The surface this nanobody covered on the divalent-cation tolerance protein CutA from Actinomycetes was made of several strands, the loops beside them and the edges of nearby helices. It was rich in acidic side chains, with aromatic rings and prolines set among them.

The target sequence: MSDQLCTVTITAESAEWLAGFIRGLVSNRLAACGNVIPAVRSIYAWDGEVQDDPEALALIHTRAEHVAAIVARADAEHPYDTPQVLAMPITESHPGYRQWVIDQTEPLSDAATR

The starting nanobody: QVQLVESGGGSVQAGGSLRLSCAASGNTDDISVMGWFRQAPGKEREGVAALTTRVGVTYYADSVKGRFTVSLDNAKNTVYLQMNSLKPEDTALYYCAAIKKRLSPQSLNPNEYDYWGQGTQVTVSA

Predicted structure:
Amino acid sequence: MSDQLCTVTITAESAEWLAGFIRGLVSNRLAACGNVIPAVRSIYAWDGEVQDDPEALALIHTRAEHVAAIVARADAEHPYDTPQVLAMPITESHPGYRQWVIDQTEPLSDAATR
Amino acid sequence: QVQLVESGGGSVQAGGSLRLSCAASGNTDDISVMGWFRQAPGKEREGVAALTTRVGVTYYADSVKGRFTVSLDNAKNTVYLQMNSLKPEDTALYYCAAIKKRLSPQSLNPNEYDYWGQGTQVTVSA
């Protein structure tokens, strides 16, 4: 859905790296904002062993249509070989906040109409 | 099956510089992070600097920020540690190490490193 909002989650070793990545997205109007949670524990299986790694987590709010660009940017810039970059649709929102997210991001459809 | 060989250690007076090299050989495509660690006598091994191999993001211990620079020459599979403004407190056995591919590596945590070199001594005189 072209006007649907999403939250994109990204984990990384460094909260400062995530903050810099979000700053780039906001400056390029690919995202309206992001929250950085400086400490999470990432529990997963790898090579047959359960891991428990300290990480940071970003929650990034944007339009669904920008998820592909965010994934591509993360693929180019993220220090991990296989970074977590996941999008979740926002099904309900405060209407003022929804409008603010739309206002802070560059719509793909407006570029196409000119 | 990765081998790491350090070189470039030696003795230097405080304020001096040294450049360590670590040549990697074997199945190096499996490596996600390369790092430098050090251990002074009677102390725990500690992370000094690390670099992710795909994108080149670097991490430094607070005690070396602004003085040490880690870099990678992909063509030679060699990681370097440029150490400037050396202090007597930097005296230690320096190890090159590598993490094989995993989902969320912790670049300055020695417990996450799979491959280790033999070490090269750095001695800084007052």

Residues are numbered sequentially along each chain, with no antibody numbering scheme. All structures and effects here were computed, not measured, with each effect coming from a comparison of predicted interface scores.

At the outset, the binder's CDR2 lay against the target's D75 to D81 stretch, while CDR3 reached across target Y44, W46, Q51 to E55, Y80 and E13. Every step was made on, and compared with, the best design up to that point, called the parent sequence.

The first step combined S104→Y, Q106→Y and S107→A in CDR3, and predicted binding was far weaker. In the parent, binder S104 hydrogen-bonded to target Y44 and D53, Q106 to the backbone of target P54, and S107 to target E13. The variant could not be placed reliably on the target. Swapping these polar side chains for bulky rings and a methyl group may have disrupted that network.

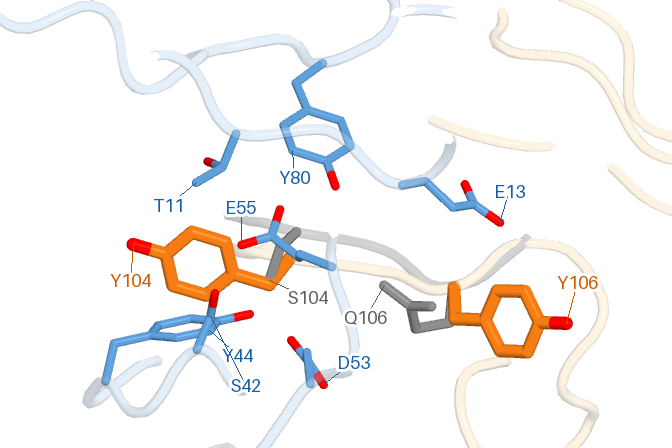
S104→Y and Q106→Y laid onto the earlier pose near target E13, Y44, D53 and Y80, with old side chains gray, new ones orange and target residues blue. The close-ups each come from a single predicted structure, whose polar contacts are dashed; the discussion ignores those that don't recur across predictions.

With R54→I in CDR2 and S104→D and P105→G in CDR3, the design ranked far worse. Binder R54 had hydrogen-bonded to the backbone of target D75, H78 and Y80 and formed a salt bridge with D81, none of which an isoleucine side chain can do. The aspartate would have brought negative charge near target D53 and E55, and glycine removed the ring that rested on Y80. These were only plausible causes, since no dependable pose emerged.

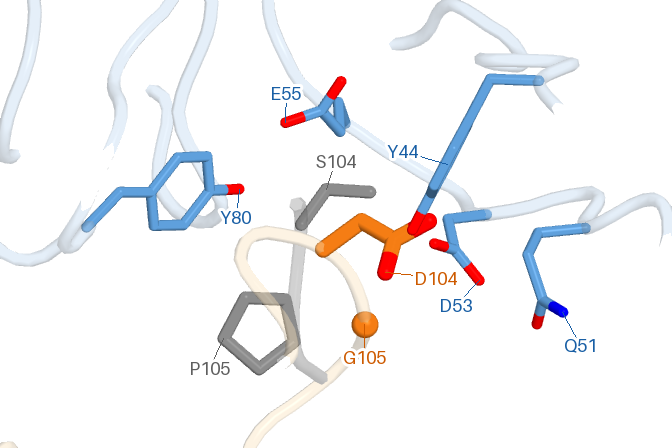
S104→D and P105→G laid onto the earlier pose beside target Y44, D53, E55 and Y80.

Next came Y59→N, R102→N and S107→G, giving what was expected to be a much weaker binder. Binder Y59 and S107 had both touched target E13, while R102 had hydrogen-bonded to Y44 and Q51, lain against W46 and paired with D53. Each replacement was shorter and probably lacked the reach, although the variant's position was too uncertain to check.

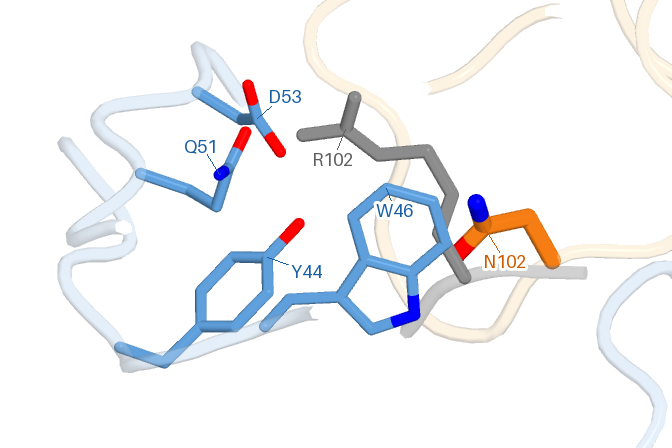
R102→N with target Y44, W46, Q51 and D53.

The combination of S32→A, V57→I and S107→R was far inferior by the score. Binder S32, in CDR1, had only grazed target D81, and V57 had sat against P79. Arginine might seem a natural partner for target E13, but it may have been too long for a spot where serine already bonded at close range. The model settled on no clear binding mode, leaving the responsible change unknown.

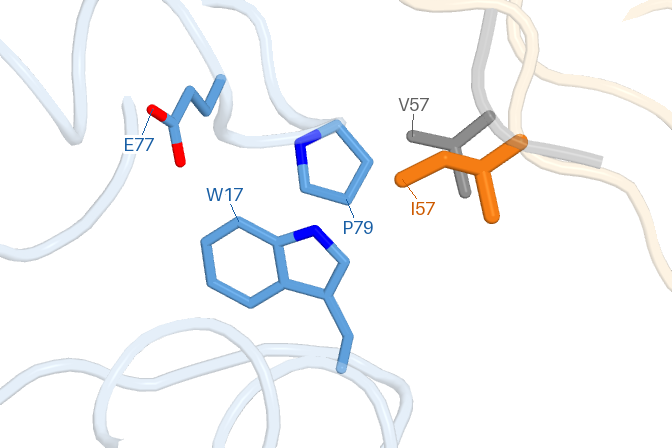
V57→I with target W17, E77 and P79.

E112→Y, alone in CDR3, was predicted to stabilize the complex. The binder's glutamate had sat close to target D53, one negative charge beside another. Tyrosine lay against D53 and hydrogen-bonded to it, which likely turned a repulsion into an attraction. Elsewhere, binder V57 gained contact with target W17, while binder K100 lost its salt bridge to D47 and K101 its backbone hydrogen bond to W46. Y112 was carried forward in the new parent sequence.

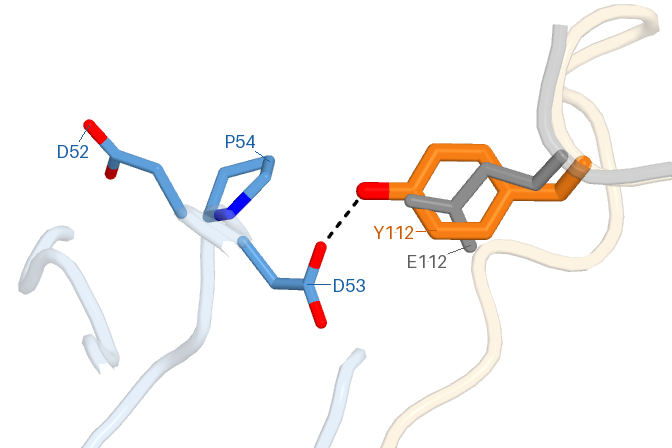
E112→Y with target D52, D53 and P54.

After R54→F, L103→F and P105→A, predicted binding was much weaker. Binder L103 had nestled among target Y44, W46 and T82, and P105 against Y80. Phenylalanine could have crowded the leucine's site, and at position 54 it could not supply arginine's polar bonds. With no trustworthy model of the complex, these effects could not be separated.

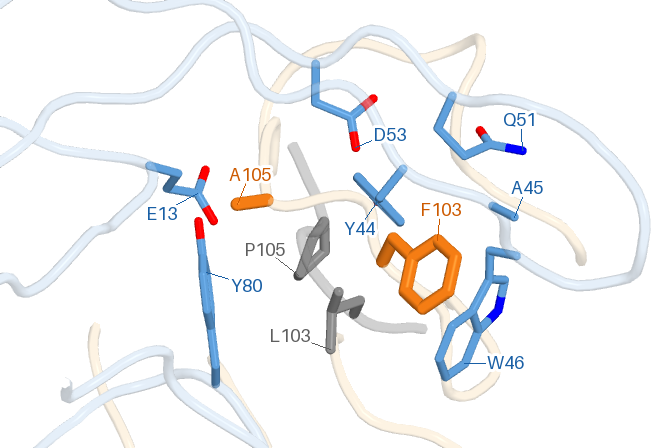
L103→F and P105→A laid onto the earlier pose near target Y44, W46 and Y80.

R54→H on its own ranked worse. The binder's histidine kept a hydrogen bond to the backbone of target D75 and leaned on P79 and Y80, but the bonds to the H78 and Y80 backbone and the salt bridge with D81 were gone. A shorter, mostly neutral ring apparently could not replace a guanidinium group, which donates hydrogen bonds in several directions while carrying a positive charge.

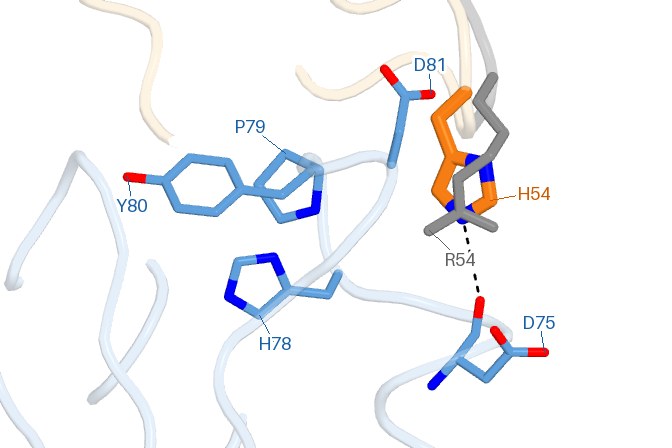
R54→H with target D75, H78, P79, Y80 and D81.

The single change R102→G was predicted to destabilize the complex. In this parent, the binder's arginine hydrogen-bonded to target Y44 and Q51, rested on W46 and formed a salt bridge with D53. Glycine kept only a faint contact with W46. The missing side chain was the simplest explanation, though a more flexible CDR3 may have added to the cost.

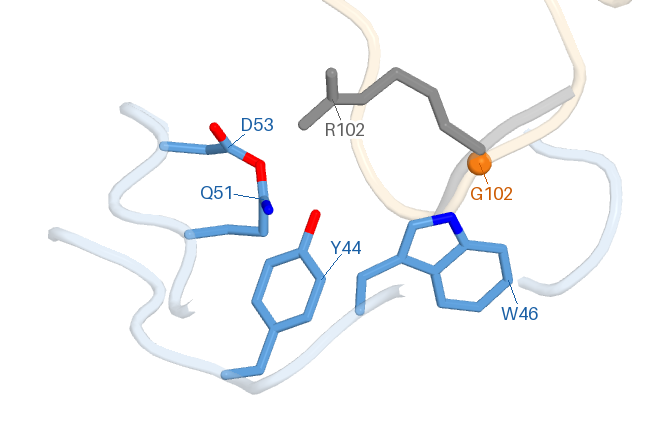
R102→G with target Y44, W46, Q51 and D53.

A step joining R54→F, L108→H and Y112→S came out far inferior by the score. It took away the binder arginine's bonds to the target loop around H78 and the tyrosine ring that covered target D53. Binder L108 had only brushed target E13. The prediction offered no firm placement, but losing useful side chains in both CDR2 and CDR3 would fit the large drop.

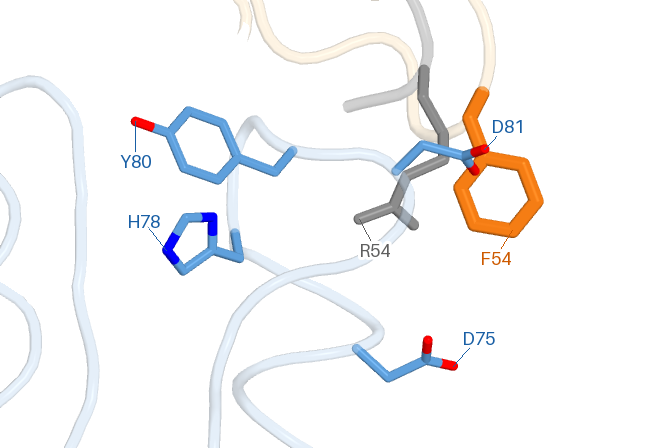
R54→F with target D75, H78, Y80 and D81.

With R54→S alone, the nanobody was expected to be a weaker binder. Serine made only glancing contact with target H78, P79 and D81, and retained neither the backbone hydrogen bonds nor the salt bridge. Taken with the histidine result, this suggested that polarity was not enough here, and that the site favored arginine's length and charge.

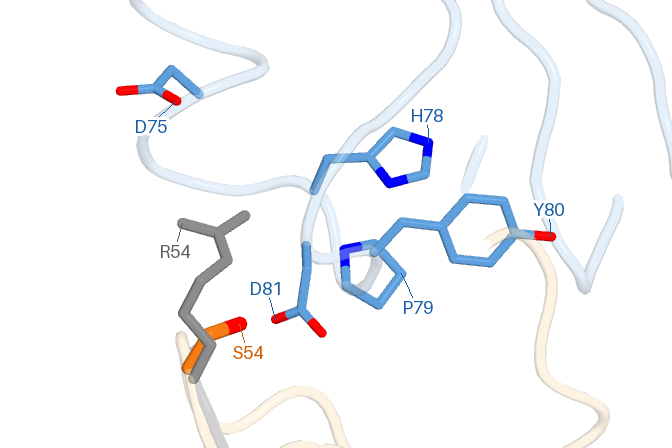
R54→S with target D75, H78, P79, Y80 and D81.

T52→N and V55→T in CDR2, together with Q106→M, ranked far worse. Binder T52 had rested on target P79 and V55 on E77, and both replacements were more polar. Methionine went the other way, removing the amide of a glutamine that had hydrogen-bonded to the backbone of target P54. No convincing pose was found, so the cost could not be traced to one position.

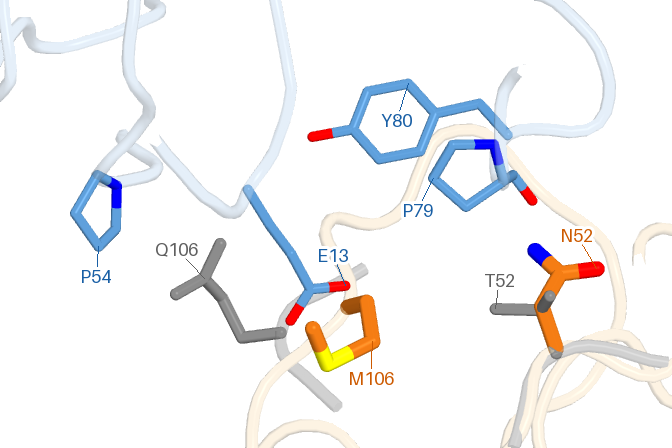
Q106→M and T52→N laid onto the earlier pose near target E13, P54, P79 and Y80.

The next step brought V33→Y, T52→S and S104→K, and predicted binding was stronger. Binder S104 had hydrogen-bonded to target Y44 and D53. Lysine instead stretched along target S42, Y44 and Y80, hydrogen-bonded to T11 and Q84, and formed a salt bridge with E55. That suited its chemistry, with the carbon chain beside aromatic rings and the charged tip among oxygen atoms.

In CDR1, where V33 had made no lasting contact, the tyrosine lightly touched target E13, P79 and Y80. Binder S52 stayed against P79 and V55 gained contact with it, while R102 lost its salt bridge to target D53. The lysine looked like the main contributor, but it was never tested alone. All three changes entered the parent sequence.

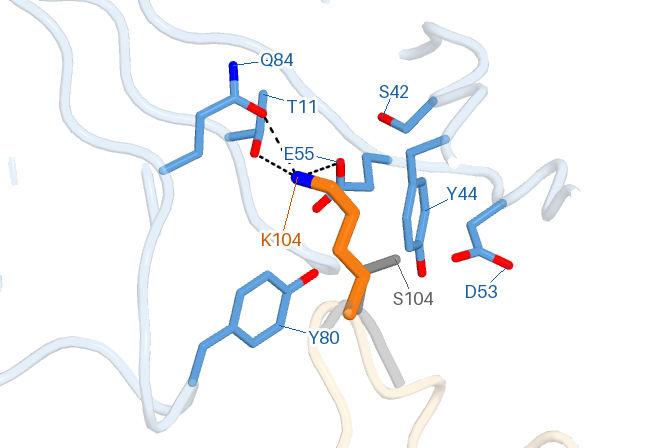
S104→K with target T11, S42, Y44, D53, E55, Y80 and Q84.

Y33→P, L103→D and S107→N together were predicted to destabilize the complex severely. Aspartate would have put a charge where the binder's leucine met target Y44, W46 and T82, a poor match for aromatic faces. Proline may have distorted CDR1, and asparagine may have upset the serine's bonding to target E13. The variant's placement was unreliable, so these remained inferences.

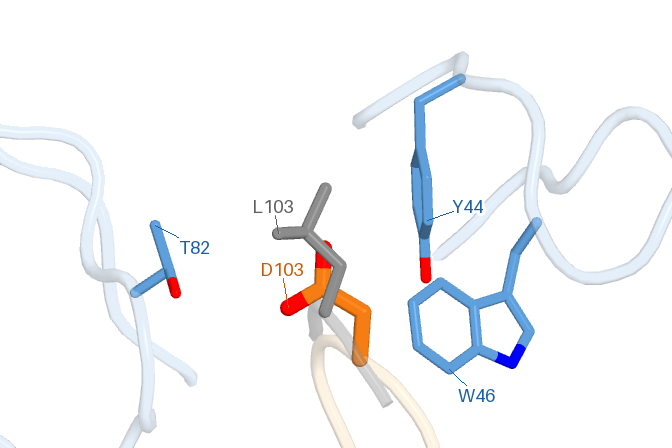
L103→D with target Y44, W46 and T82.

L103→Y, K104→R and Q106→T gave a design expected to be a far weaker binder. The binder's Y103 still touched target Y44, W46 and T82. R104 kept the salt bridge with target E55 and the hydrogen bond to Q84, but bonded to S42 in place of T11. The clearest loss was at binder position 106, where glutamine had lain against target E13 and P54 and bonded to the P54 backbone, whereas threonine merely skimmed E13. So much survived that the contacts did not fully explain the size of the drop.

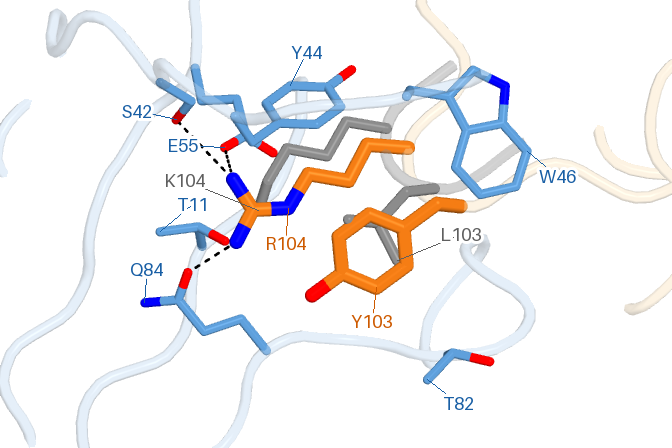
K104→R and L103→Y with target T11, S42, Y44, W46, E55, T82 and Q84.

Y59→W in CDR2 left predicted binding essentially unchanged. The binder's tyrosine had lain against target E13, whereas tryptophan rested on P79, and binder Y33 also settled against that proline. One set of contacts seemed to have been traded for another of similar worth, and the parent sequence kept Y59.

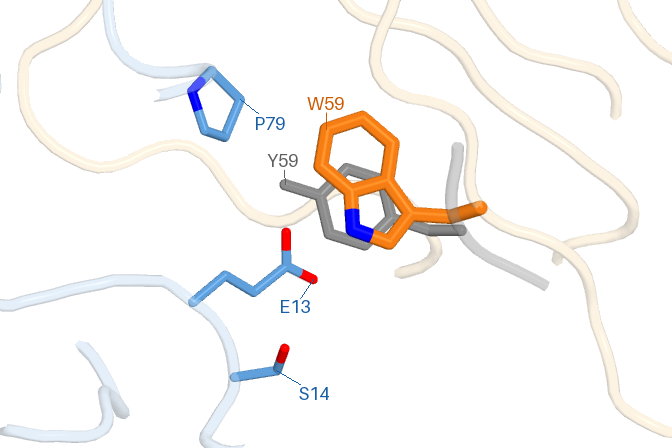
Y59→W with target E13, S14 and P79.

The set V55→H, R102→Y and K104→H ranked far worse. Binder H55 gained hydrogen bonds to the backbone of target D75 and A76 but left P79, and Y102 lay against W46 without arginine's bond to Q51. H104 hydrogen-bonded to target E55, yet lacked lysine's salt bridge and its bonds to T11 and Q84. Binder R54 also shifted, moving its salt bridge from target D81 to D75 and a backbone bond from H78 to D81. Giving up two positive charges against an acidic surface probably outweighed the new contacts.

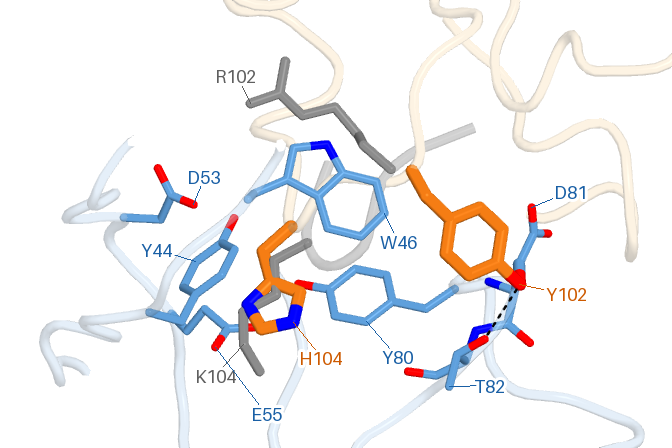
K104→H and R102→Y with target Y44, W46, D53, E55 and Y80.

L103→H by itself was inferior by the score. The binder's histidine remained against target Y44 and W46 but lost T82. Its flat, polar ring presumably filled this site less well than a branched hydrocarbon. The multi-change variants with phenylalanine, aspartate or tyrosine here were consistent with a preference for leucine, although they did not isolate it.

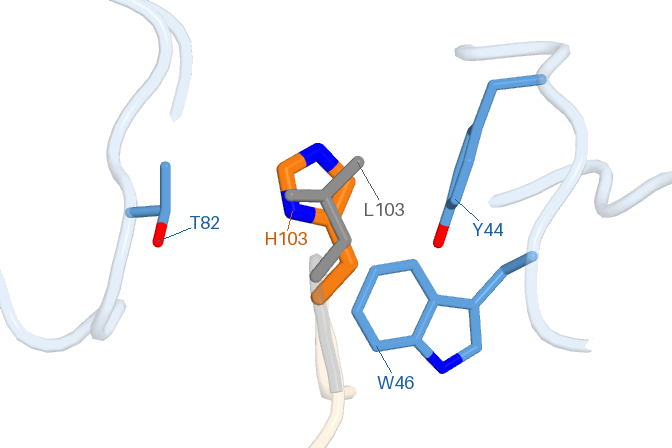
L103→H with target Y44, W46 and T82.

The best design overall carried V33→Y, T52→S, S104→K and E112→Y. It ranked far better than the starting nanobody, and its interface was predicted with confidence.

Its sequence: QVQLVESGGGSVQAGGSLRLSCAASGNTDDISYMGWFRQAPGKEREGVAALSTRVGVTYYADSVKGRFTVSLDNAKNTVYLQMNSLKPEDTALYYCAAIKKRLKPQSLNPNYYDYWGQGTQVTVSA

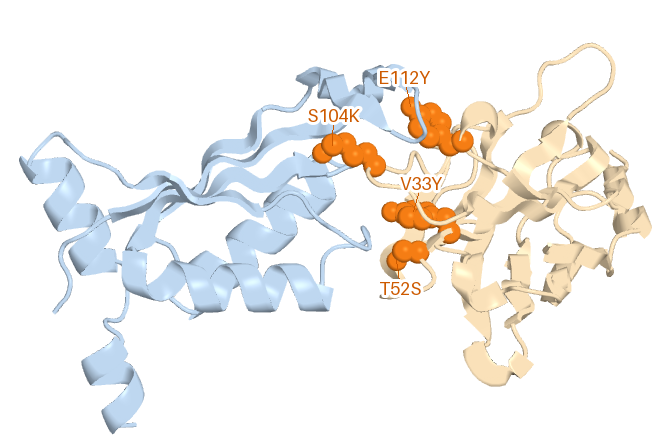
The whole final complex, with the target pale blue, the binder pale orange and side chains that differ from the start as orange spheres.

For this target, the predictions favored long, positive side chains in specific places. Arginine at binder position 54 bonded to the backbone of target D75, H78 and Y80 and paired with D81. Lysine at 104, adopted alongside Y33 and S52, reached past target Y44 and Y80 to E55, T11 and Q84. Arginine at 102 was preferred to glycine, though it ended up bonding only to target Q51. Between them, position 103 favored leucine against target Y44, W46 and T82, and position 112 favored tyrosine over glutamate beside target D53.

With less direct evidence, the predictions supported keeping binder P105 against target Y80, Q106 at P54, S107 at E13, and compact side chains at 52, 55 and 57 around P79. Position 59 accepted tyrosine or tryptophan. They argued against acidic side chains near target D53 and E55, polar replacements for binder L103, and shortening the basic side chains that reached into this negatively charged surface.